The starting design is a 92-residue helical minibinder with no dependable predicted placement on its target, a SnoaL-like domain-containing protein from Pseudomonadota.

Target: MQYQTTLGRDELVDLALNKYFANVDAKNLDAVLDCFHDNAMITVQTAFTTHVGREGIKRMFVDFMESYETIIHRDFTCTIDEKNGRIAASFTAELKDHDGNTILLENTNFWRIRGDKFQEVYIYMSGANPLV

Starting design: GMKELYEYLLKSIAKAIKGNARDKLEDLEYFADFMARQKGPEDTHLKDVLEELEELDENEELSEEEIKKALKKIGEAVQEEFEKWLEEERRR

Folding the sequences together gives this model.
């Protein structure tokens, strides 16, 4: 099926970088979940892991936010297909665990947007998957 | 993996049958389409499920009871296909 978005270019960038990633970094679970449709999916392609529905995505984020002291997503490069509601971004994920160890991942996300929310998220990671 | 997707689809169908079925048809279509794409181009069963859901959604004259009856049949077919898939995975 093809999706259509109600969002323009600036709003798509805002959705992925601010409404989503800035709130992930702030551990604002409710704001993060508001970015997703009830039946949305997150797939970590490099780890063959799928988190299904808002309930599955919530479980994943609760675990992720509890597992790390600091979560930072930075150095974004974005490509937008406004007509088809597609966002691609590469970025650095910088995680500090509760023992003080720093993990750096060079990741790429591909989002498919329906209306004003994420329908599908594909994640490609340079290392081990922290989204279990 | 595909196991979790089948389980979610079946749960979603059951939820639609217990609630407002017409309101859930579009969501079921998006999920069946996603599953068919994950299964690959050789899959015909999930594509058939998607087509049946689209036909239900497009027919505005169907009552809630008619939609729920059709969803029960679709759920049974999906359950049967899931069991076949589990058997094939066990043999790999």

All structures and binding outcomes here are computed estimates, and none has been measured. Mutations are always in the binder, and the partners they touch belong to the target. Each mutant is built on and compared with the baseline, the best design so far.

## Mutant 1

Q: With no reliable contacts yet, what comes of changing tyrosine 8 to phenylalanine and phenylalanine 34 to isoleucine?

A: Predicted affinity rises sharply, making this the baseline. Phe8, in helix 1, rests against target Asn39, Val52 and Gly53. Ile34, in helix 2, meets Met41, Gln119 and Glu120. Both plausibly bury nonpolar surface, but their contributions cannot be separated.

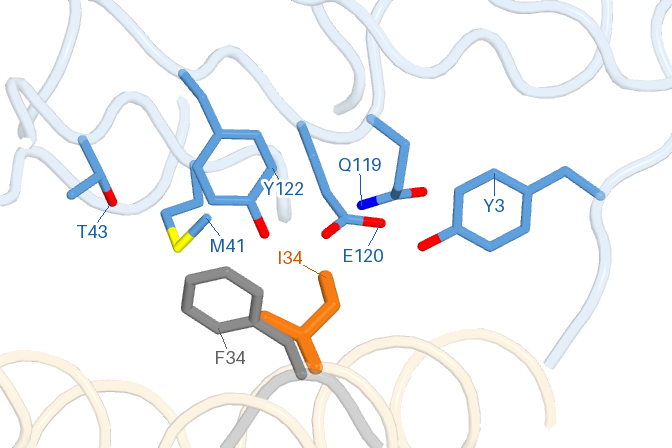
Phenylalanine 34 to isoleucine near target Met41, Gln119 and Glu120, with the old side chain gray, the new orange and the target blue. Dashes in these pictures mark polar contacts in a single prediction; the text follows the consensus of the predictions, so the two can differ.

## Mutant 2

Q: Gly1 makes a backbone hydrogen bond with target Thr50, Phe31 touches Val52, and Ile34 touches Met41. How do glycine 1 to asparagine, phenylalanine 31 to aspartate and isoleucine 34 to valine fare?

A: They are expected to hurt badly, and the placement becomes uncertain. A charge beside nonpolar Val52 and a shorter side chain at Met41 are both possible causes.

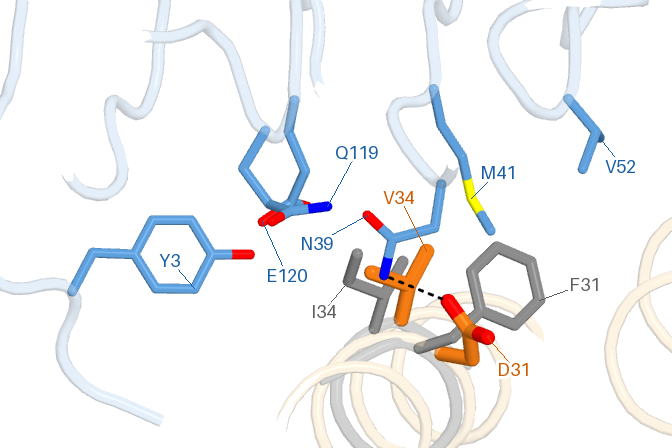
Isoleucine 34 to valine and phenylalanine 31 to aspartate, near target Met41 and Val52.

## Mutant 3

Q: Phe8 covers target Val52 and Gly53, while Arg37 forms a salt bridge with Glu120 near like-charged Arg112. What about phenylalanine 8 to valine with arginine 37 to lysine?

A: Predicted affinity falls steeply, with no settled binding position. Lysine keeps the charge, so losing the broad ring is the likelier cause.

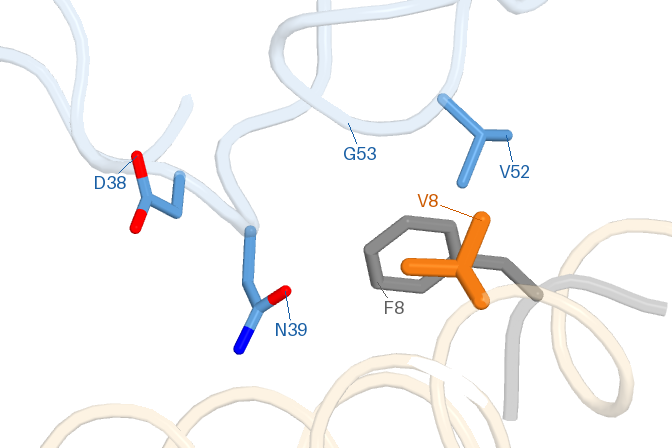
Phenylalanine 8 to valine, near target Asn39, Val52 and Gly53.

## Mutant 4

Q: Asp27 bonds with target Asn39 and Arg114, Ile34 contacts Met41, and Arg37 pairs with Glu120. What follows from aspartate 27 to histidine, isoleucine 34 to tryptophan and arginine 37 to tyrosine?

A: The mutant is far inferior by the score and docks unreliably. Two salt-bridging residues are gone, and tryptophan may crowd the site.

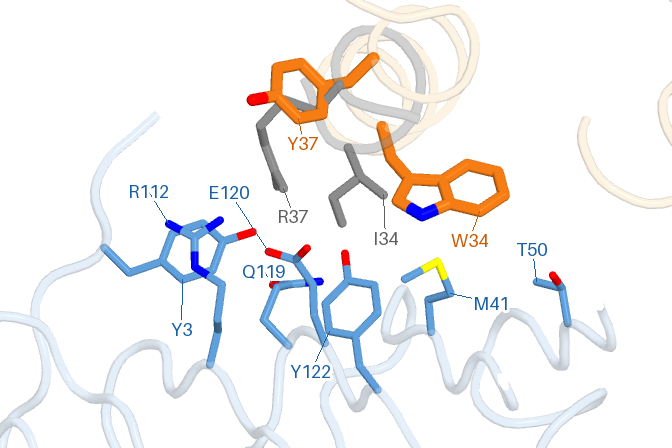
Isoleucine 34 to tryptophan and arginine 37 to tyrosine, overlaid on the baseline's placement near target Met41 and Glu120.

## Mutant 5

Q: Glu4 grazes target Thr50 and Val52, and Arg37 reaches Glu120. How do glutamate 4 to leucine and arginine 37 to asparagine compare?

A: Predicted affinity falls. Leu4 makes the same faint contacts, and Asn37 has no lasting partner, suggesting a salt bridge lost for nothing in return.

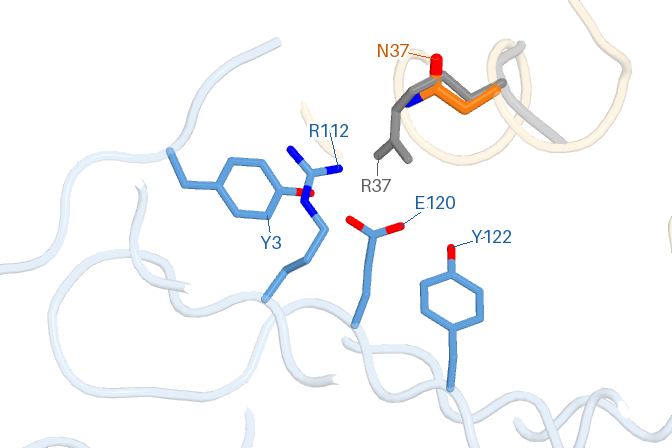
Arginine 37 to asparagine, near target Arg112 and Glu120.

## Mutant 6

Q: Phe31 leans on target Val52, and Ile34 on Met41, Gln119 and Glu120. What do phenylalanine 31 to threonine and isoleucine 34 to phenylalanine do?

A: They are expected to help, and both carry forward. Thr31 brushes Asn39 and Met41, while the restored Phe34 lies against Met41, Thr50 and Glu120. Binder Phe8 gains Met41, Asp27 nestles against Asn39 and Glu29 reaches Met1, though Gly1 loses its hydrogen bond. The smaller residue at 31 may let the rings settle around Met41.

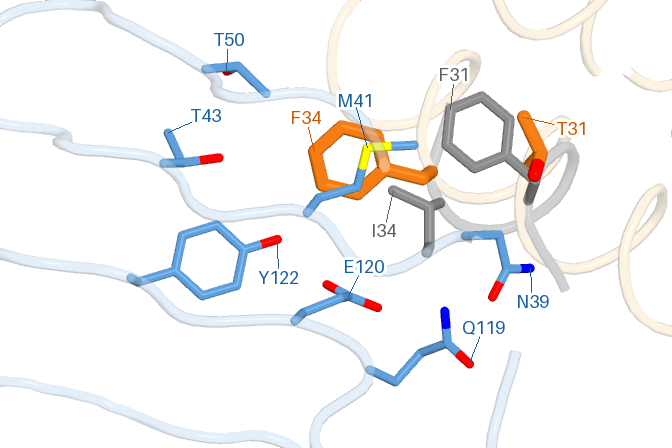
Isoleucine 34 to phenylalanine and phenylalanine 31 to threonine, near target Asn39, Met41 and Thr50.

## Mutant 7

Q: Glu4 skims target Val52, Leu5 contacts Met41 and Val52, and Arg37 bonds with Glu120 and Tyr122. What results from glutamate 4 to leucine, leucine 5 to methionine and arginine 37 to asparagine?

A: Predicted affinity drops a long way. Leu4 and Met5 only graze Thr50 and Val52, and Asn37 holds nothing steadily. Weaker packing at 5 probably compounds the lost polar bonds.

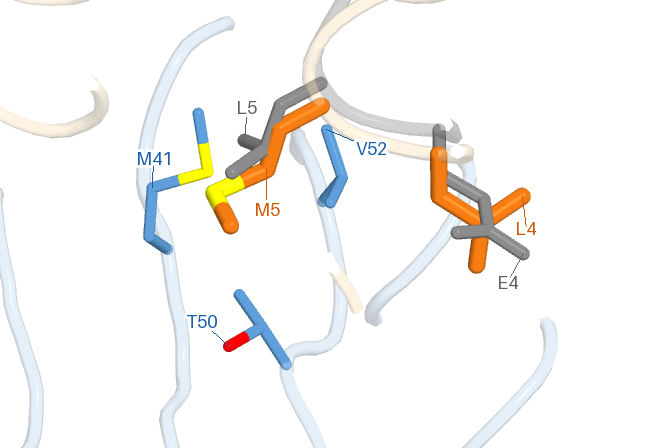
Leucine 5 to methionine and glutamate 4 to leucine, near target Met41, Thr50 and Val52.

## Mutant 8

Q: Phe8 sits on target Met41 and Val52, Tyr30 touches Met1, Tyr3 and Arg114, and Asp33 hydrogen-bonds to Met1's backbone. What about phenylalanine 8 to glutamate, tyrosine 30 to methionine and aspartate 33 to tyrosine?

A: This is expected to hurt greatly, and no clear placement emerges. Two interface rings disappear, and glutamate likely suits the nonpolar patch poorly.

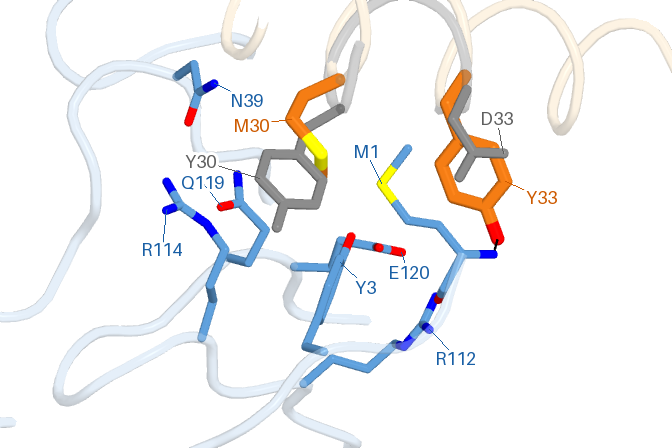
Tyrosine 30 to methionine and aspartate 33 to tyrosine, near target Met1, Tyr3 and Arg114.

## Mutant 9

Q: Asp33 holds target Met1, Phe34 contacts Met41, and Arg37 pairs with Glu120. How do aspartate 33 to glutamate, phenylalanine 34 to leucine and arginine 37 to tryptophan fare?

A: By the score, the mutant is much inferior. The binder shifts: Glu33 pairs with Arg86 and Arg112, Leu34 meets Phe110 and Tyr124, and Trp37 lies against a patch including Ile80, Ile87 and Phe110. Binder Leu5 and Phe8 leave Met41, a loss the new contacts apparently cannot offset.

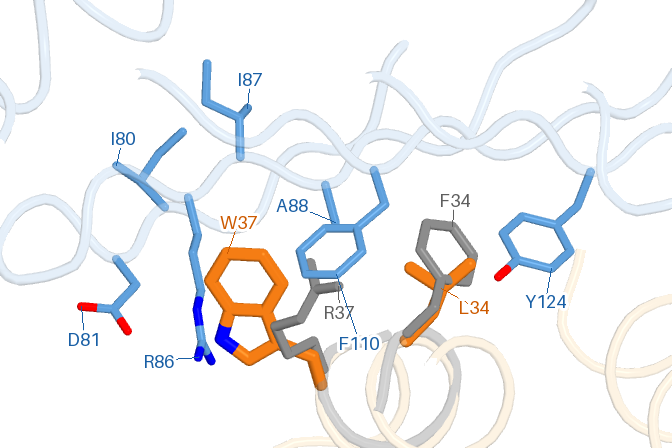
Arginine 37 to tryptophan and phenylalanine 34 to leucine near target Ile87, Phe110 and Tyr124, with the old binder overlaid on the new placement.

## Mutant 10

Q: Phe34 touches target Met41, Thr50 and Glu120, and Arg37 bonds with Glu120 and Tyr122. What comes of phenylalanine 34 to histidine with arginine 37 to tyrosine?

A: A large fall in predicted affinity comes with an uncertain placement. Histidine may be too polar for Met41, and tyrosine cannot form a salt bridge.

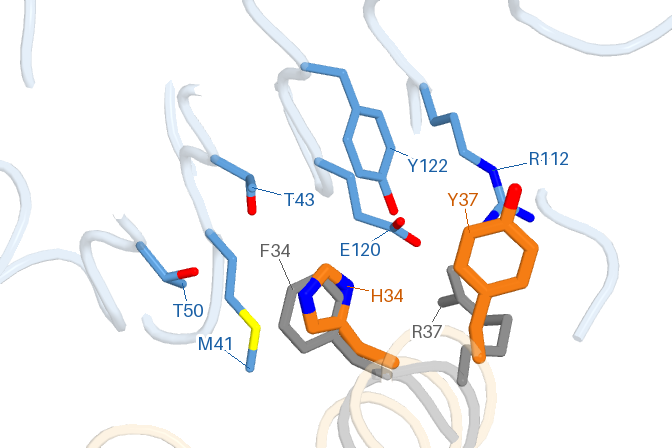
Phenylalanine 34 to histidine and arginine 37 to tyrosine, near target Met41, Glu120 and Tyr122.

## Mutant 11

Q: Phe8 spans target Met41 and Val52, and Asp27 pairs with Arg114. What is the effect of phenylalanine 8 to serine and aspartate 27 to glutamine?

A: The pair is expected to hurt severely, leaving no trustworthy docking. Serine probably covers too little surface, and glutamine lacks the charge that complements Arg114.

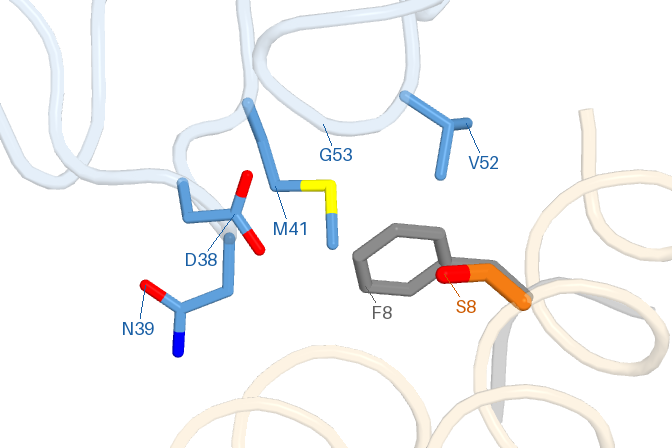
Phenylalanine 8 to serine, overlaid on the baseline's placement near target Met41 and Val52.

## Mutant 12

Q: Asp27 engages target Asn39 and Arg114, while Phe34 adjoins Met41 and Glu120. How do aspartate 27 to histidine and phenylalanine 34 to aspartate compare?

A: The result is far inferior by the score, its position unresolved. Asp34 would bring negative charge beside Glu120, while His27 likely forfeits the salt bridge.

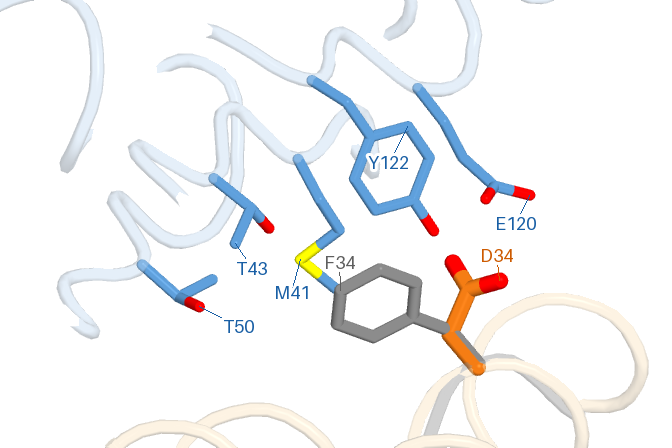
Phenylalanine 34 to aspartate, overlaid on the baseline's placement near target Met41 and Glu120.

## Mutant 13

Q: Phe8 touches target Asn39, Met41, Val52 and Gly53, and Arg37 sits between Glu120 and Arg112. What about phenylalanine 8 to tyrosine with arginine 37 to glutamate?

A: Predicted affinity falls. Tyr8 loses Asn39 but keeps the other contacts. Glu37 pairs with Arg112 and now faces the like charge of Glu120. Either the added hydroxyl or the reversed charge could be responsible.

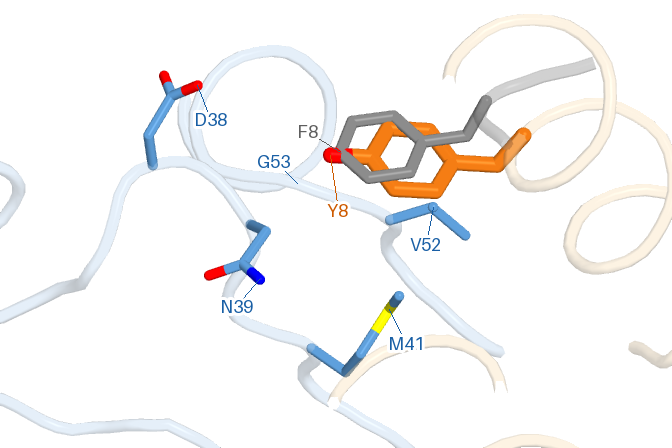
Phenylalanine 8 to tyrosine, near target Asn39, Met41 and Val52.

## Mutant 14

Q: Phe8 and Asp27 both contact target Asn39, and Asp27 also pairs with Arg114. What do phenylalanine 8 to asparagine and aspartate 27 to proline do?

A: Predicted affinity plunges, and the binder finds no definite position. Asparagine gives up the nonpolar ring, while proline removes the charge and may distort helix 2.

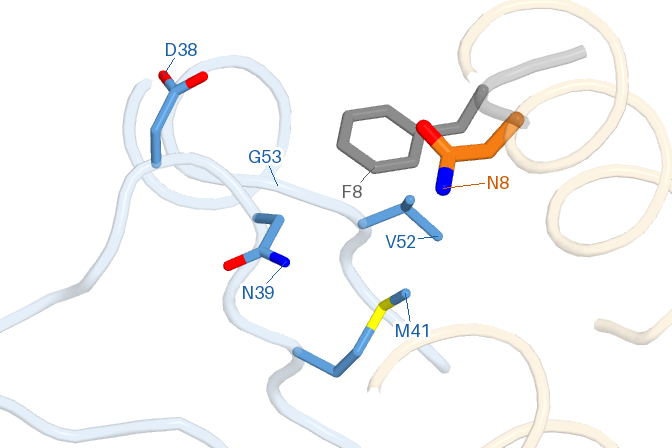
Phenylalanine 8 to asparagine, near target Asn39, Met41 and Val52.

## Mutant 15

Q: Ala32 has no regular partner, Asp33 hydrogen-bonds to target Met1, and Arg37 bonds with Glu120 and Tyr122. What follows from alanine 32 to valine, aspartate 33 to asparagine and arginine 37 to glutamate?

A: This mutant is superior by the score and becomes the baseline. Val32 still has no partner, Asn33 touches Met1 without the hydrogen bond, and Glu37 pairs with Arg112 near Glu120. Binder Glu26 gains a salt bridge to Arg114, Tyr30 bonds to Gln2's backbone and Glu4 settles against Val52, while Glu29 leaves Met1. No single mutation earns the credit, but tolerance of Glu37 here casts suspicion on Tyr8 in mutant 13.

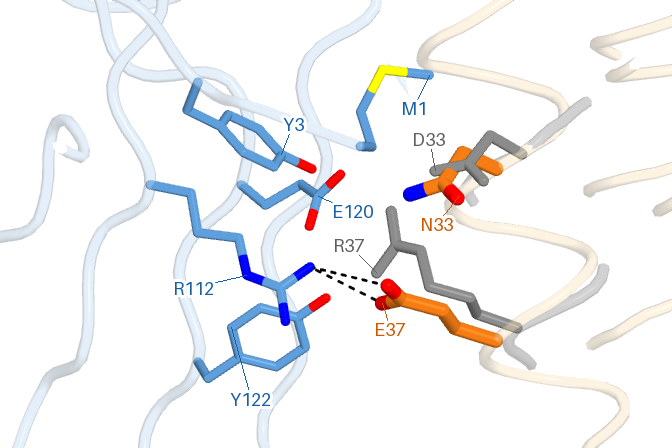
Arginine 37 to glutamate and aspartate 33 to asparagine, near target Met1, Arg112 and Glu120.

## Mutant 16

Q: Glu4 contacts target Val52, Asn33 contacts Met1, and Tyr30 touches Met1, Gln2, Tyr3, Arg114 and Gln119. How do glutamate 4 to leucine, tyrosine 30 to glutamate and asparagine 33 to valine fare?

A: They are expected to hurt considerably. Leu4 and Val33 keep the same partners, but Glu30 loses Met1 and the Gln2 hydrogen bond, and binder Phe34 loses contact with Tyr122. Removing the tyrosine seems the likeliest cause.

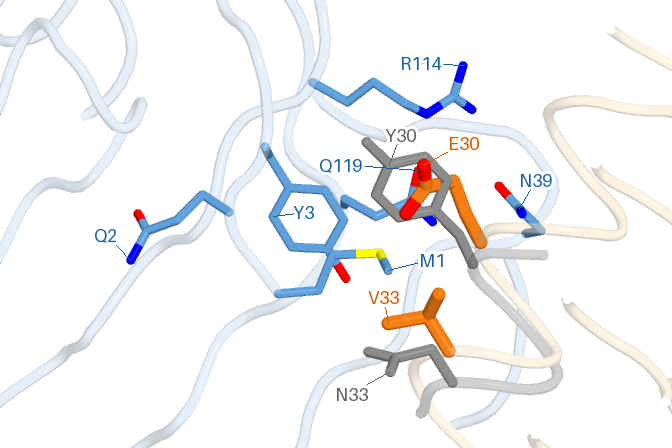
Tyrosine 30 to glutamate and asparagine 33 to valine, near target Met1, Gln2 and Tyr3.

## Mutant 17

Q: Glu26 forms a salt bridge with target Arg114, and Glu37 with Arg112. What comes of glutamate 26 to tyrosine and glutamate 37 to leucine?

A: Predicted affinity falls markedly. Tyr26 lies against Met1 and Arg114, and Leu37 has no steady partner. Both salt bridges go, along with binder Glu4's contact with Val52 and the hydrogen bonds from Tyr30 to Gln2 and Thr31 to Asn39. The added packing apparently cannot compensate.

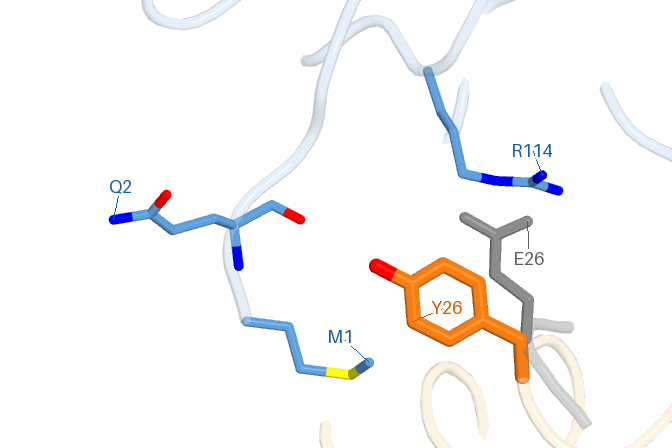
Glutamate 26 to tyrosine, near target Met1 and Arg114.

## What the target favors

The best design is mutant 15, far superior to the start by the score and with a confidently predicted interface. It differs from the start at Phe8, Thr31, Val32, Asn33 and Glu37.

Final design: GMKELYEFLLKSIAKAIKGNARDKLEDLEYTVNFMAEQKGPEDTHLKDVLEELEELDENEELSEEEIKKALKKIGEAVQEEFEKWLEEERRR

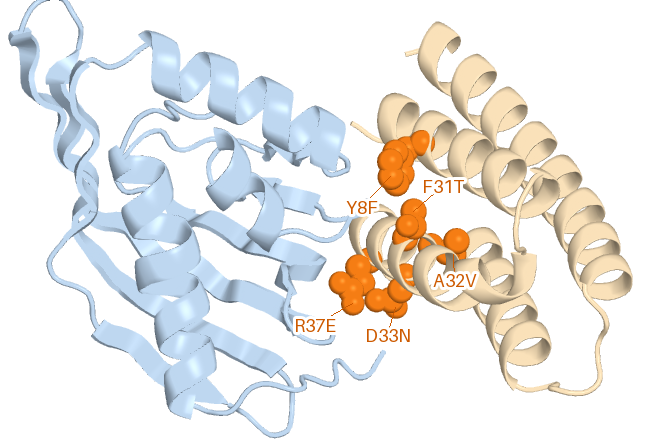
The final complex, with the target pale blue, the binder pale orange and side chains that differ from the start as orange spheres.

Every mutant combines mutations, so preferences at single positions are inferences. The predictions favor a nonpolar cluster of binder Leu5, Phe8 and Phe34 around target Met41 and Val52. Phenylalanine is the only residue at 8 in any improved design, whereas isoleucine also serves at 34 alongside Phe31.

Around that cluster, they favor binder Tyr30 against the target's first three residues, small polar Thr31 beside Asn39, and acidic residues at 26 and 27 facing Arg114. Position 37 appears to need a long charged side chain, either arginine for target Glu120 or glutamate for Arg112.

The predictions argue against small or polar replacements at binder positions 8 and 34, losing the ring at 30, and uncharged residues at 26, 27 or 37.